# Mutating an antibody Fv against an S26 signal peptidase

The starting design was an antibody Fv directed at an S26 family signal peptidase from an Actinomycetota bacterium. Nothing was tested at the bench, so all structures and binding effects described here are computed predictions.

Target sequence: MLPRSFKLRRFVVADRSMEPALVGGQAVIATRRGTAEPGQIRIFEHPLRPGFWLIKRVERIPETGRMWVLSDNRSLSTTDSRELGTVPIDGSYRVLCALPTWLVRIDSAPERP

Starting design: VH: EVQLQQSGAELVKPGSSVKISCKTSGDSFTYSLMNWVKQSHGKSLEWIGNIQPKYGITRYNQKFKGKATLTVDKSSSTAYIQLNSLTSEDSAVYYCARLTYPSKNSPGYALRYWGQGTTLTVSS VL: DIVMTQSPASLSASVGDTVTITCRASEFIRNFLTWYQQKQGGSPQLLVYAASNLADAVPSRFSGSGSGTQFSLKINRLQPEDFGTYYCQHLPIARGAFGGGTKLEIK

Predicted complex (target, then binder):
């Protein structure tokens, strides 16, 4: 039976590199899964910037344990595999879901009873 | 204060293999990205490849695939290059050099810290 | 794949001169270009990263410029210690390529 990590983690999208699929300020829920597939959005650590996490889409799996990832927003020069080469699947997170942008926009609460 | 200390000069026969070491002191080895560079007899520098110690990920110049194998030993903070099936064309100085990300405000990479070089001579 | 074409291959100049070394990439590389100096008997030393940023302790008489495919290193008021060979390099994490080098000799 597979050992499953359901250790969920929340990340906040910080830039425009995954537009239109994800926009800045949007929260995503992600999990550590060992299996990556093309089309998934995954989050991984920059090789030279500890604690700096990148969010990209898996384009292909060129060899076991490694993925080739690209930004969805083609209008930007952003950090992805064209700069980084293949990146490890181990230690990455698969994005499971995101909060809708309209949900985030409507929270301008009045305060008192 | 990062220092890279390479193993000493090697004199070897054609057809053999050699392993050159590069030991890091003064900084975290886990977050380094170690590069190897070849310089033949007063000629230009050639990029061989790099290795990321945290994940063991290697990247090679296509010219050196099959010739060079990059490894690390994290417990000793040492990177290695192994060169196989040596010929006289492999005679060169080999450098290790650590890739850095010098400024988050100006994205880019640089080989900031270099080893002293290891002279490899392949002769009959 | 990527070729870095560096010119001139050698250059003779006098102390006090201003010299310019160029580097051309066979592909668009944004500003991901680095310059190194190698003095005789020594390892390469970082001069400029990201096309135009001086590394620590590099004298301000050095300057880098360019983007895309065309890059230059300029050395003003050459000093005796500036002799050596200069290399450009394109080095993202995915790959790396050096130019052929420029040997700077004082005459």

Antibody residues are marked HC (heavy chain) or LC (light chain) and numbered sequentially along each chain, without an antibody numbering scheme.

The Fv sat across a target loop spanning H46 to R49 and a short helix from S81 to L84. HC L33, L99 and Y101 gathered around target L48, while LC F32, P92, I93 and A94 met the helix at target E83. HC Y109 bridged loop and helix, and CDR-H2 covered the stretch leading to target P88. Each variant was made from, and compared with, the best design so far, called the parent.

## 1. HC Y55F and HC L99F

Combining HC Y55F with HC L99F sharply reduced predicted binding. In the parent, HC Y55 in CDR-H2 rested on target P88, and HC L99 in CDR-H3 lay against target L48. The first mutation removed a hydroxyl, and the second put a rigid ring in place of a branched side chain. The variant could not be placed reliably on the target, leaving the cause unresolved.

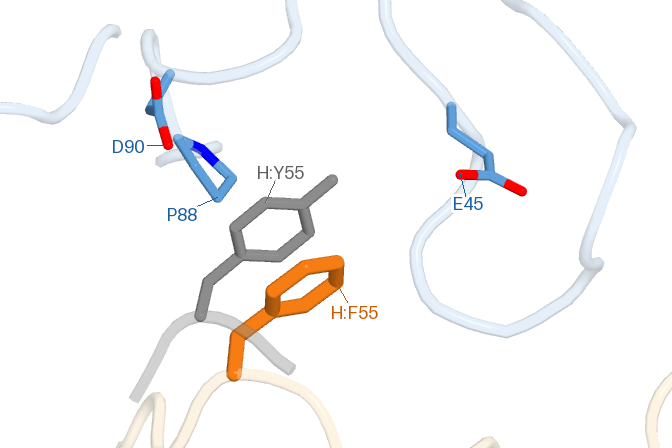
HC Y55F near target E45, P88 and D90, with the old side chain gray, the new one orange and target residues blue. Throughout, dashed lines are the polar contacts of just the one model drawn; the text counts only contacts that most of the models share.

## 2. HC R59L and LC I93T

The variant carrying HC R59L and LC I93T ranked far lower. HC R59, in CDR-H2, had hydrogen-bonded to the backbone of target L84 and T86, which a leucine side chain cannot do. LC I93, in CDR-L3, had touched target P47 and L84, nonpolar neighbors that may be poorly served by a smaller, polar threonine. No dependable binding mode emerged to separate these effects.

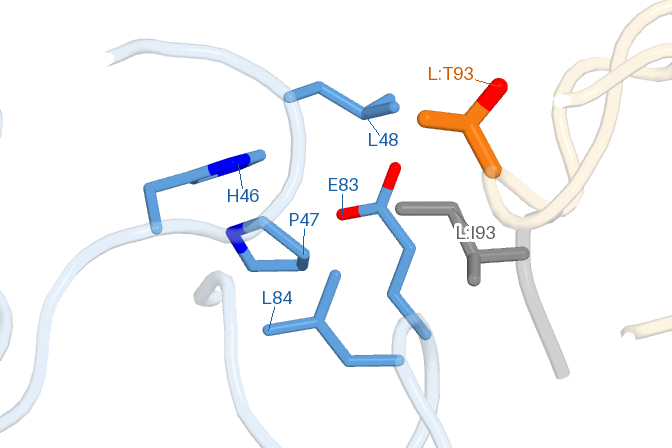
LC I93T beside target P47, E83 and L84.

## 3. HC Y31R and LC I93F

HC Y31R with LC I93F was predicted to be strongly deleterious. Arginine brought a charge to CDR-H1, where HC Y31 had leaned on target P50. Phenylalanine kept LC position 93 hydrophobic, but may have been too bulky between target P47 and L84. The modelled complex was too uncertain to confirm either problem.

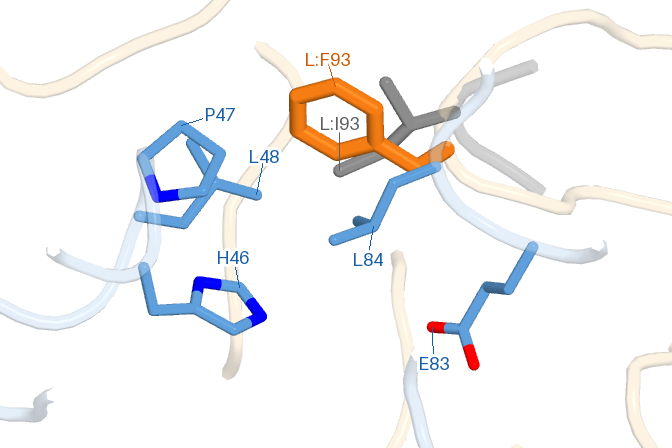
LC I93F among target P47, L48 and L84.

## 4. HC R59L and LC P92I

With HC R59L and LC P92I, predicted binding improved. HC L59 traded the arginine's hydrogen bonds for packing on target G85, and LC I92 in CDR-L3 lay against target E83, as the proline had. Nearby, HC Y101 gained contact with target H46, and HC K104 formed a backbone hydrogen bond to target R49.

Replacing proline may have let the loop settle differently, although neither mutation was tested alone. HC R59L was evidently tolerated here, which cast suspicion on LC I93T in variant 2. This variant became the parent.

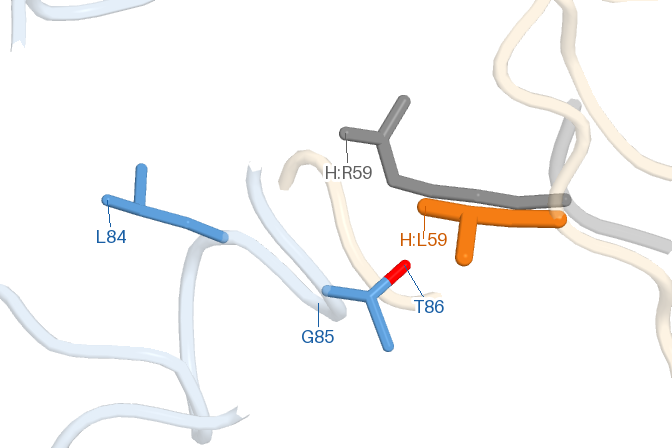
HC R59L alongside target L84, G85 and T86.

## 5. LC F32T and LC I92L

LC F32T plus LC I92L underperformed the new parent by a wide margin in silico. LC L92 still lay against target E83, but LC T32 in CDR-L1 made no lasting target contact where phenylalanine had covered that glutamate. HC I57 also lost target V87, and the HC K104 hydrogen bond disappeared. Threonine was probably too short to replace the ring, though the leucine may have contributed.

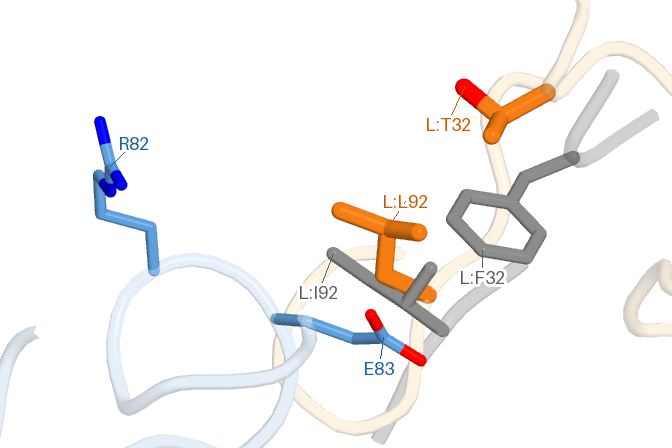
LC I92L and LC F32T near target R82 and E83.

## 6. HC L33K and HC Y55H

Together, HC L33K and HC Y55H were expected to reduce affinity greatly. Lysine placed a charge in CDR-H1 where leucine had met the hydrophobic target L48. Histidine offered a smaller, more polar ring than HC Y55, which in this parent covered target P88 and made a backbone hydrogen bond to target R66. Burying a charge is a plausible cost, but no trustworthy complex was obtained.

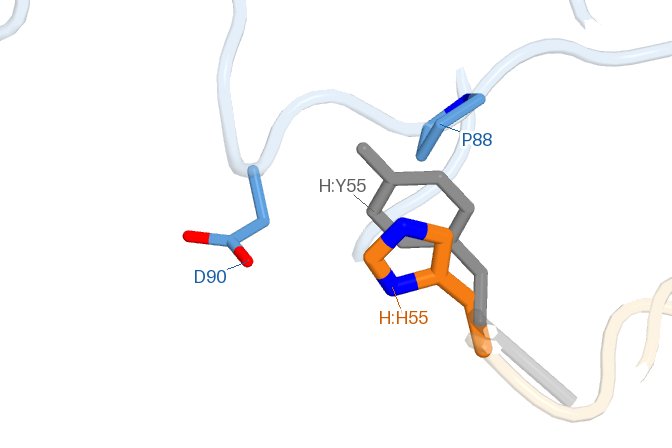
HC Y55H near target P88 and D90, with the variant laid onto the earlier design's pose.

## 7. HC Y101Q and LC I92S

Predicted binding fell with HC Y101Q and LC I92S. HC Y101 in CDR-H3 had spread across target H46, L48 and R49, whereas glutamine only hydrogen-bonded to target R49. LC S92 stayed against target E83 and added a hydrogen bond to its backbone.

HC Y31 regained target P50 and HC K54 its salt bridge to target E45, but HC Y109 lost target H46 and HC I57 lost target V87. The new polar contacts apparently did not repay the lost packing.

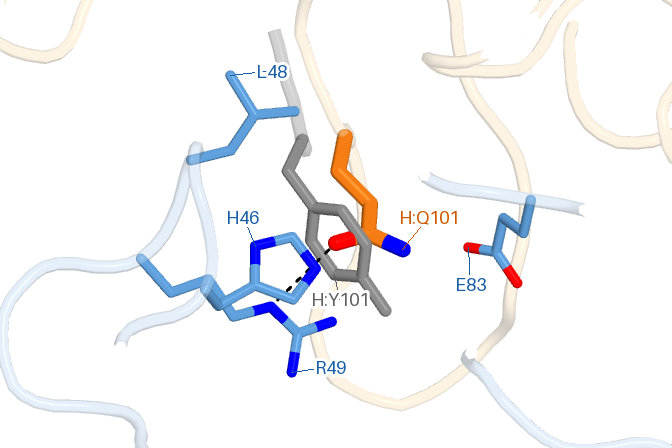
HC Y101Q with target H46, L48 and R49.

## 8. HC Y109F and LC A94G

Introducing HC Y109F and LC A94G dropped the design far down the ranking. HC Y109 in CDR-H3 had hydrogen-bonded to target H46 and E83 while its ring touched both, along with target L48. Phenylalanine lacks the hydroxyl for such bonds. Glycine may also have loosened CDR-L3, where LC A94 paired backbone to backbone with target E83. Both explanations remained tentative, because the variant found no convincing placement.

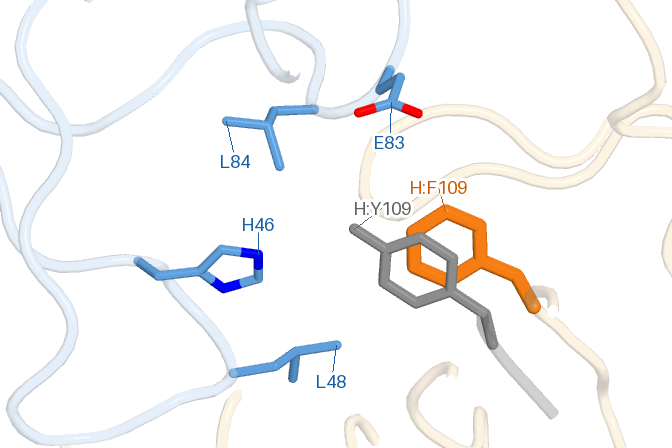
HC Y109F amid target H46, L48 and E83.

## 9. HC Y31N and HC L33I

The CDR-H1 pair HC Y31N and HC L33I outperformed the parent in silico. HC N31 only grazed target P47 and L48, much as the tyrosine did in this parent, and HC I33 kept the leucine's hydrophobic contact with target L48. HC K104 lost its bond to target R49, and LC I93 lost a contact with target L48. These contacts did not explain the gain. Both mutations were carried forward into the new parent.

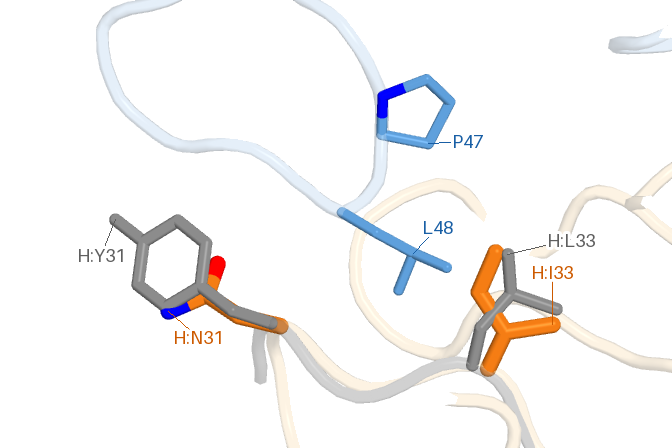
HC L33I and HC Y31N next to target P47 and L48.

## 10. HC L99W and HC Y109F

A large loss of predicted binding followed HC L99W and HC Y109F. Both original residues touched target L48, and a bulky tryptophan may have crowded it, while phenylalanine again removed the hydroxyl serving target H46 and E83. The Fv had no well-defined position on the target. Each site had now been mutated in two such variants, always alongside another change.

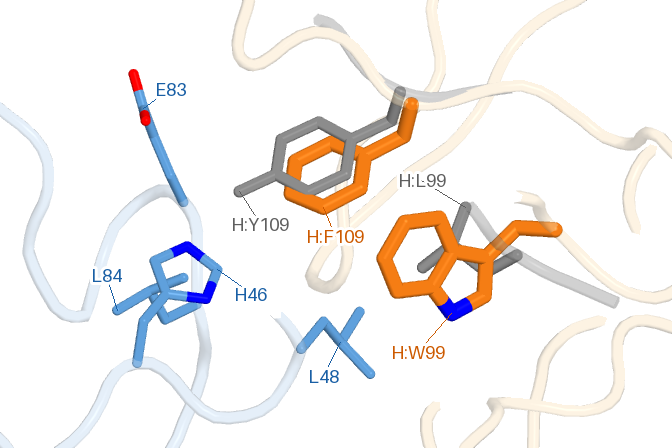
HC Y109F and HC L99W around target H46, L48 and E83.

## 11. HC Y109M and LC R30L

HC Y109M combined with LC R30L ranked much lower. Methionine retained packing on target L48 and E83, but lost the tyrosine's hydrogen bonds and all contact with target H46. In CDR-L1, LC L30 touched target T78, where arginine had touched target S77.

HC Y101 gained a hydrogen bond to target H46, HC N31 reached target P50 and HC K54 paired with target E45, while HC Y55 lost its bond to target R66. The result suggested that hydrophobic bulk alone was insufficient at HC position 109, although the LC mutation could share the blame.

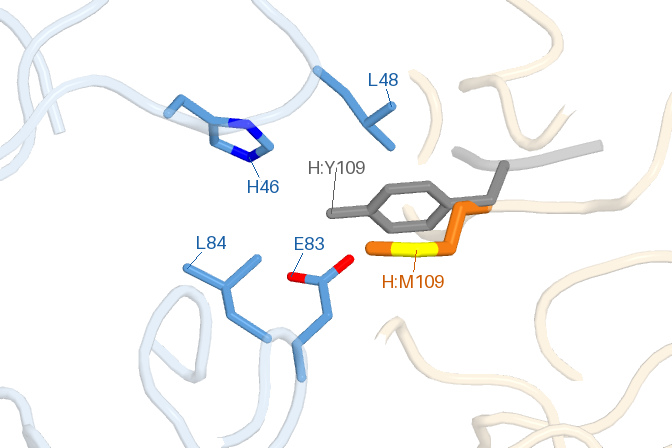
HC Y109M facing target H46, L48 and E83.

## 12. HC G56L and LC A94L

HC G56L and LC A94L left predicted binding essentially unchanged. Like the glycine before it, HC L56 in CDR-H2 only brushed target R66. LC L94 preserved the backbone hydrogen bond with target E83 and added packing on target W68, R82 and G85. There was apparently room for leucine, but the extra contacts brought no net benefit in this pairing, and the parent was retained.

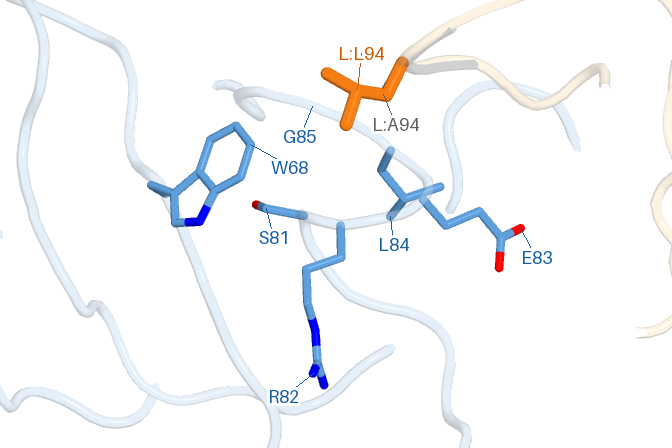
LC A94L with target W68, R82, E83 and G85.

## 13. HC Y101W and LC I93Y

The mutations HC Y101W and LC I93Y were predicted to be highly deleterious. Both enlarged well-engaged side chains: HC Y101 lay over target H46, L48 and R49, and LC I93 touched target P47 and L84 while bonding to the backbone of target E83. Crowding was a possible cause, but the predicted arrangement was too unreliable to locate a clash.

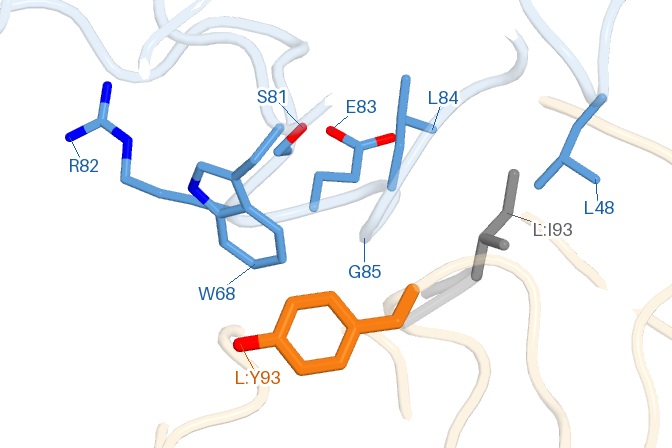
LC I93Y near target L48, W68, E83 and L84.

## 14. HC Y109K and LC I93L

Expected affinity declined steeply with HC Y109K and LC I93L. Lysine could in principle pair with target E83, but lacks the ring that lay against target H46 and L48. Leucine kept the size of LC I93 while shifting its branch point, possibly altering the fit to target P47 and L84. Without a credible complex, neither mutation could be singled out.

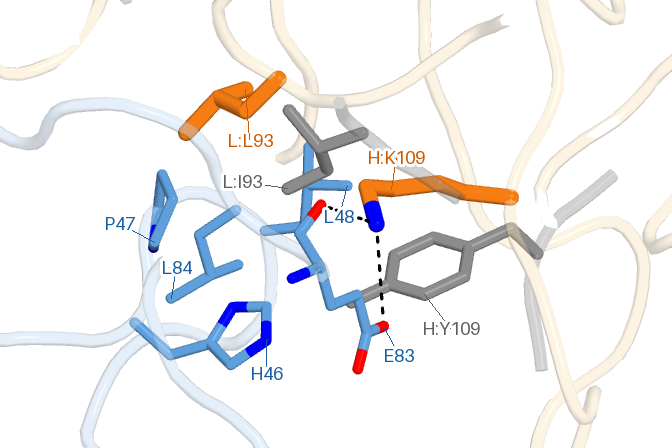
LC I93L and HC Y109K among target H46, P47, L48, E83 and L84.

## 15. HC I33F and HC Y101Q

HC I33F paired with HC Y101Q underperformed in silico. HC F33 reached target P47 as well as L48, but HC Q101 kept only target R49. HC K104 regained its bond to target R49 and LC I93 its contact with target L48, while HC Y55 lost its bond to target R66. As in variant 7, HC Y109 lost target H46, suggesting that the HC Y101 ring helped support that contact.

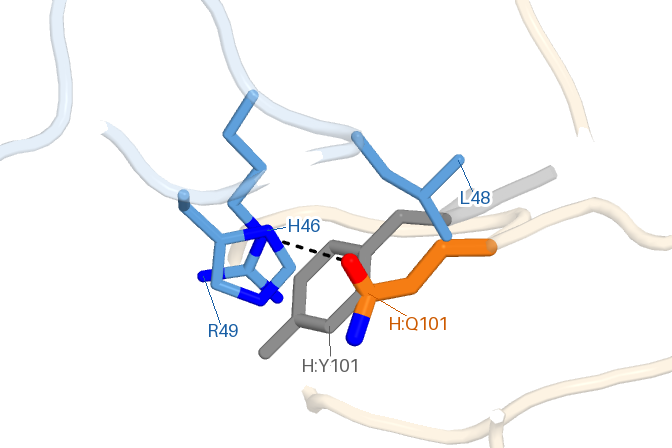
HC Y101Q beside target H46, L48 and R49.

## 16. HC T100F and LC F32N

Predicted binding was reduced by HC T100F and LC F32N. HC T100 in CDR-H3 had skimmed target L48, and phenylalanine found no stable contact there. LC N32 lost target E83, as threonine had in variant 5, again suggesting that a small polar residue could not replace the ring. LC R30 gained a hydrogen bond to target S77 and LC A94 packed against target E83, but HC Y101 and Y109 both lost packing on target H46.

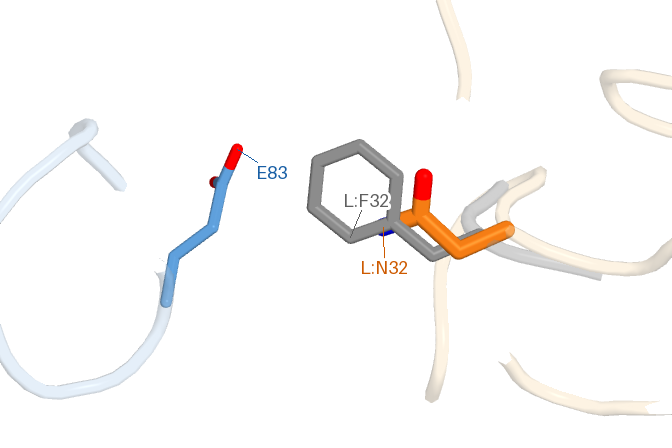
LC F32N near target E83.

## The resulting design

Variant 9 was the best overall, carrying HC Y31N, HC L33I, HC R59L and LC P92I. It ranked far higher than the starting design, and its interface was predicted with moderate confidence.

Final design: VH: EVQLQQSGAELVKPGSSVKISCKTSGDSFTNSIMNWVKQSHGKSLEWIGNIQPKYGITLYNQKFKGKATLTVDKSSSTAYIQLNSLTSEDSAVYYCARLTYPSKNSPGYALRYWGQGTTLTVSS VL: DIVMTQSPASLSASVGDTVTITCRASEFIRNFLTWYQQKQGGSPQLLVYAASNLADAVPSRFSGSGSGTQFSLKINRLQPEDFGTYYCQHLIIARGAFGGGTKLEIK

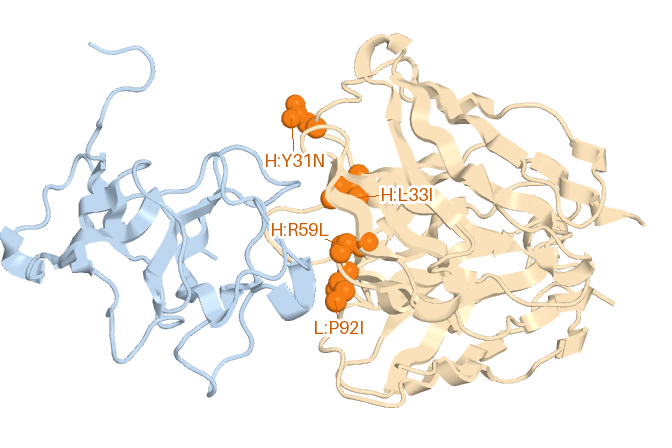
The final complex, with the target pale blue, the binder pale orange and side chains that differ from the start shown as orange spheres.

## What this target wants from a binder

Because mutations always came in pairs, these preferences are inferences. The predictions favored a binder that holds both the target H46–R49 loop and the helix around target E83. Target L48 was best served by aliphatic side chains at HC I33 and L99, together with the ring of HC Y101. HC Y109 joined the two patches, with a ring for packing and a hydroxyl for target H46 and E83.

At the helix, the predictions favored an aromatic LC F32 and branched hydrophobic LC I92 and I93, with the backbones of LC I93 and A94 bonded to target E83. HC Y55 and I57 covered target P88, and LC R30 rested on target S77. The more peripheral HC positions 31, 56 and 59 accepted some substitutions, as did LC 94.

The predictions argued against replacing HC Y109, HC Y101 or LC I93, even conservatively. They also disfavored small polar residues at LC 32, and a charge or larger rings at HC 33 and HC 99, respectively. Additional contacts alone did not reliably improve predicted binding, particularly when packing on target H46 or E83 was lost.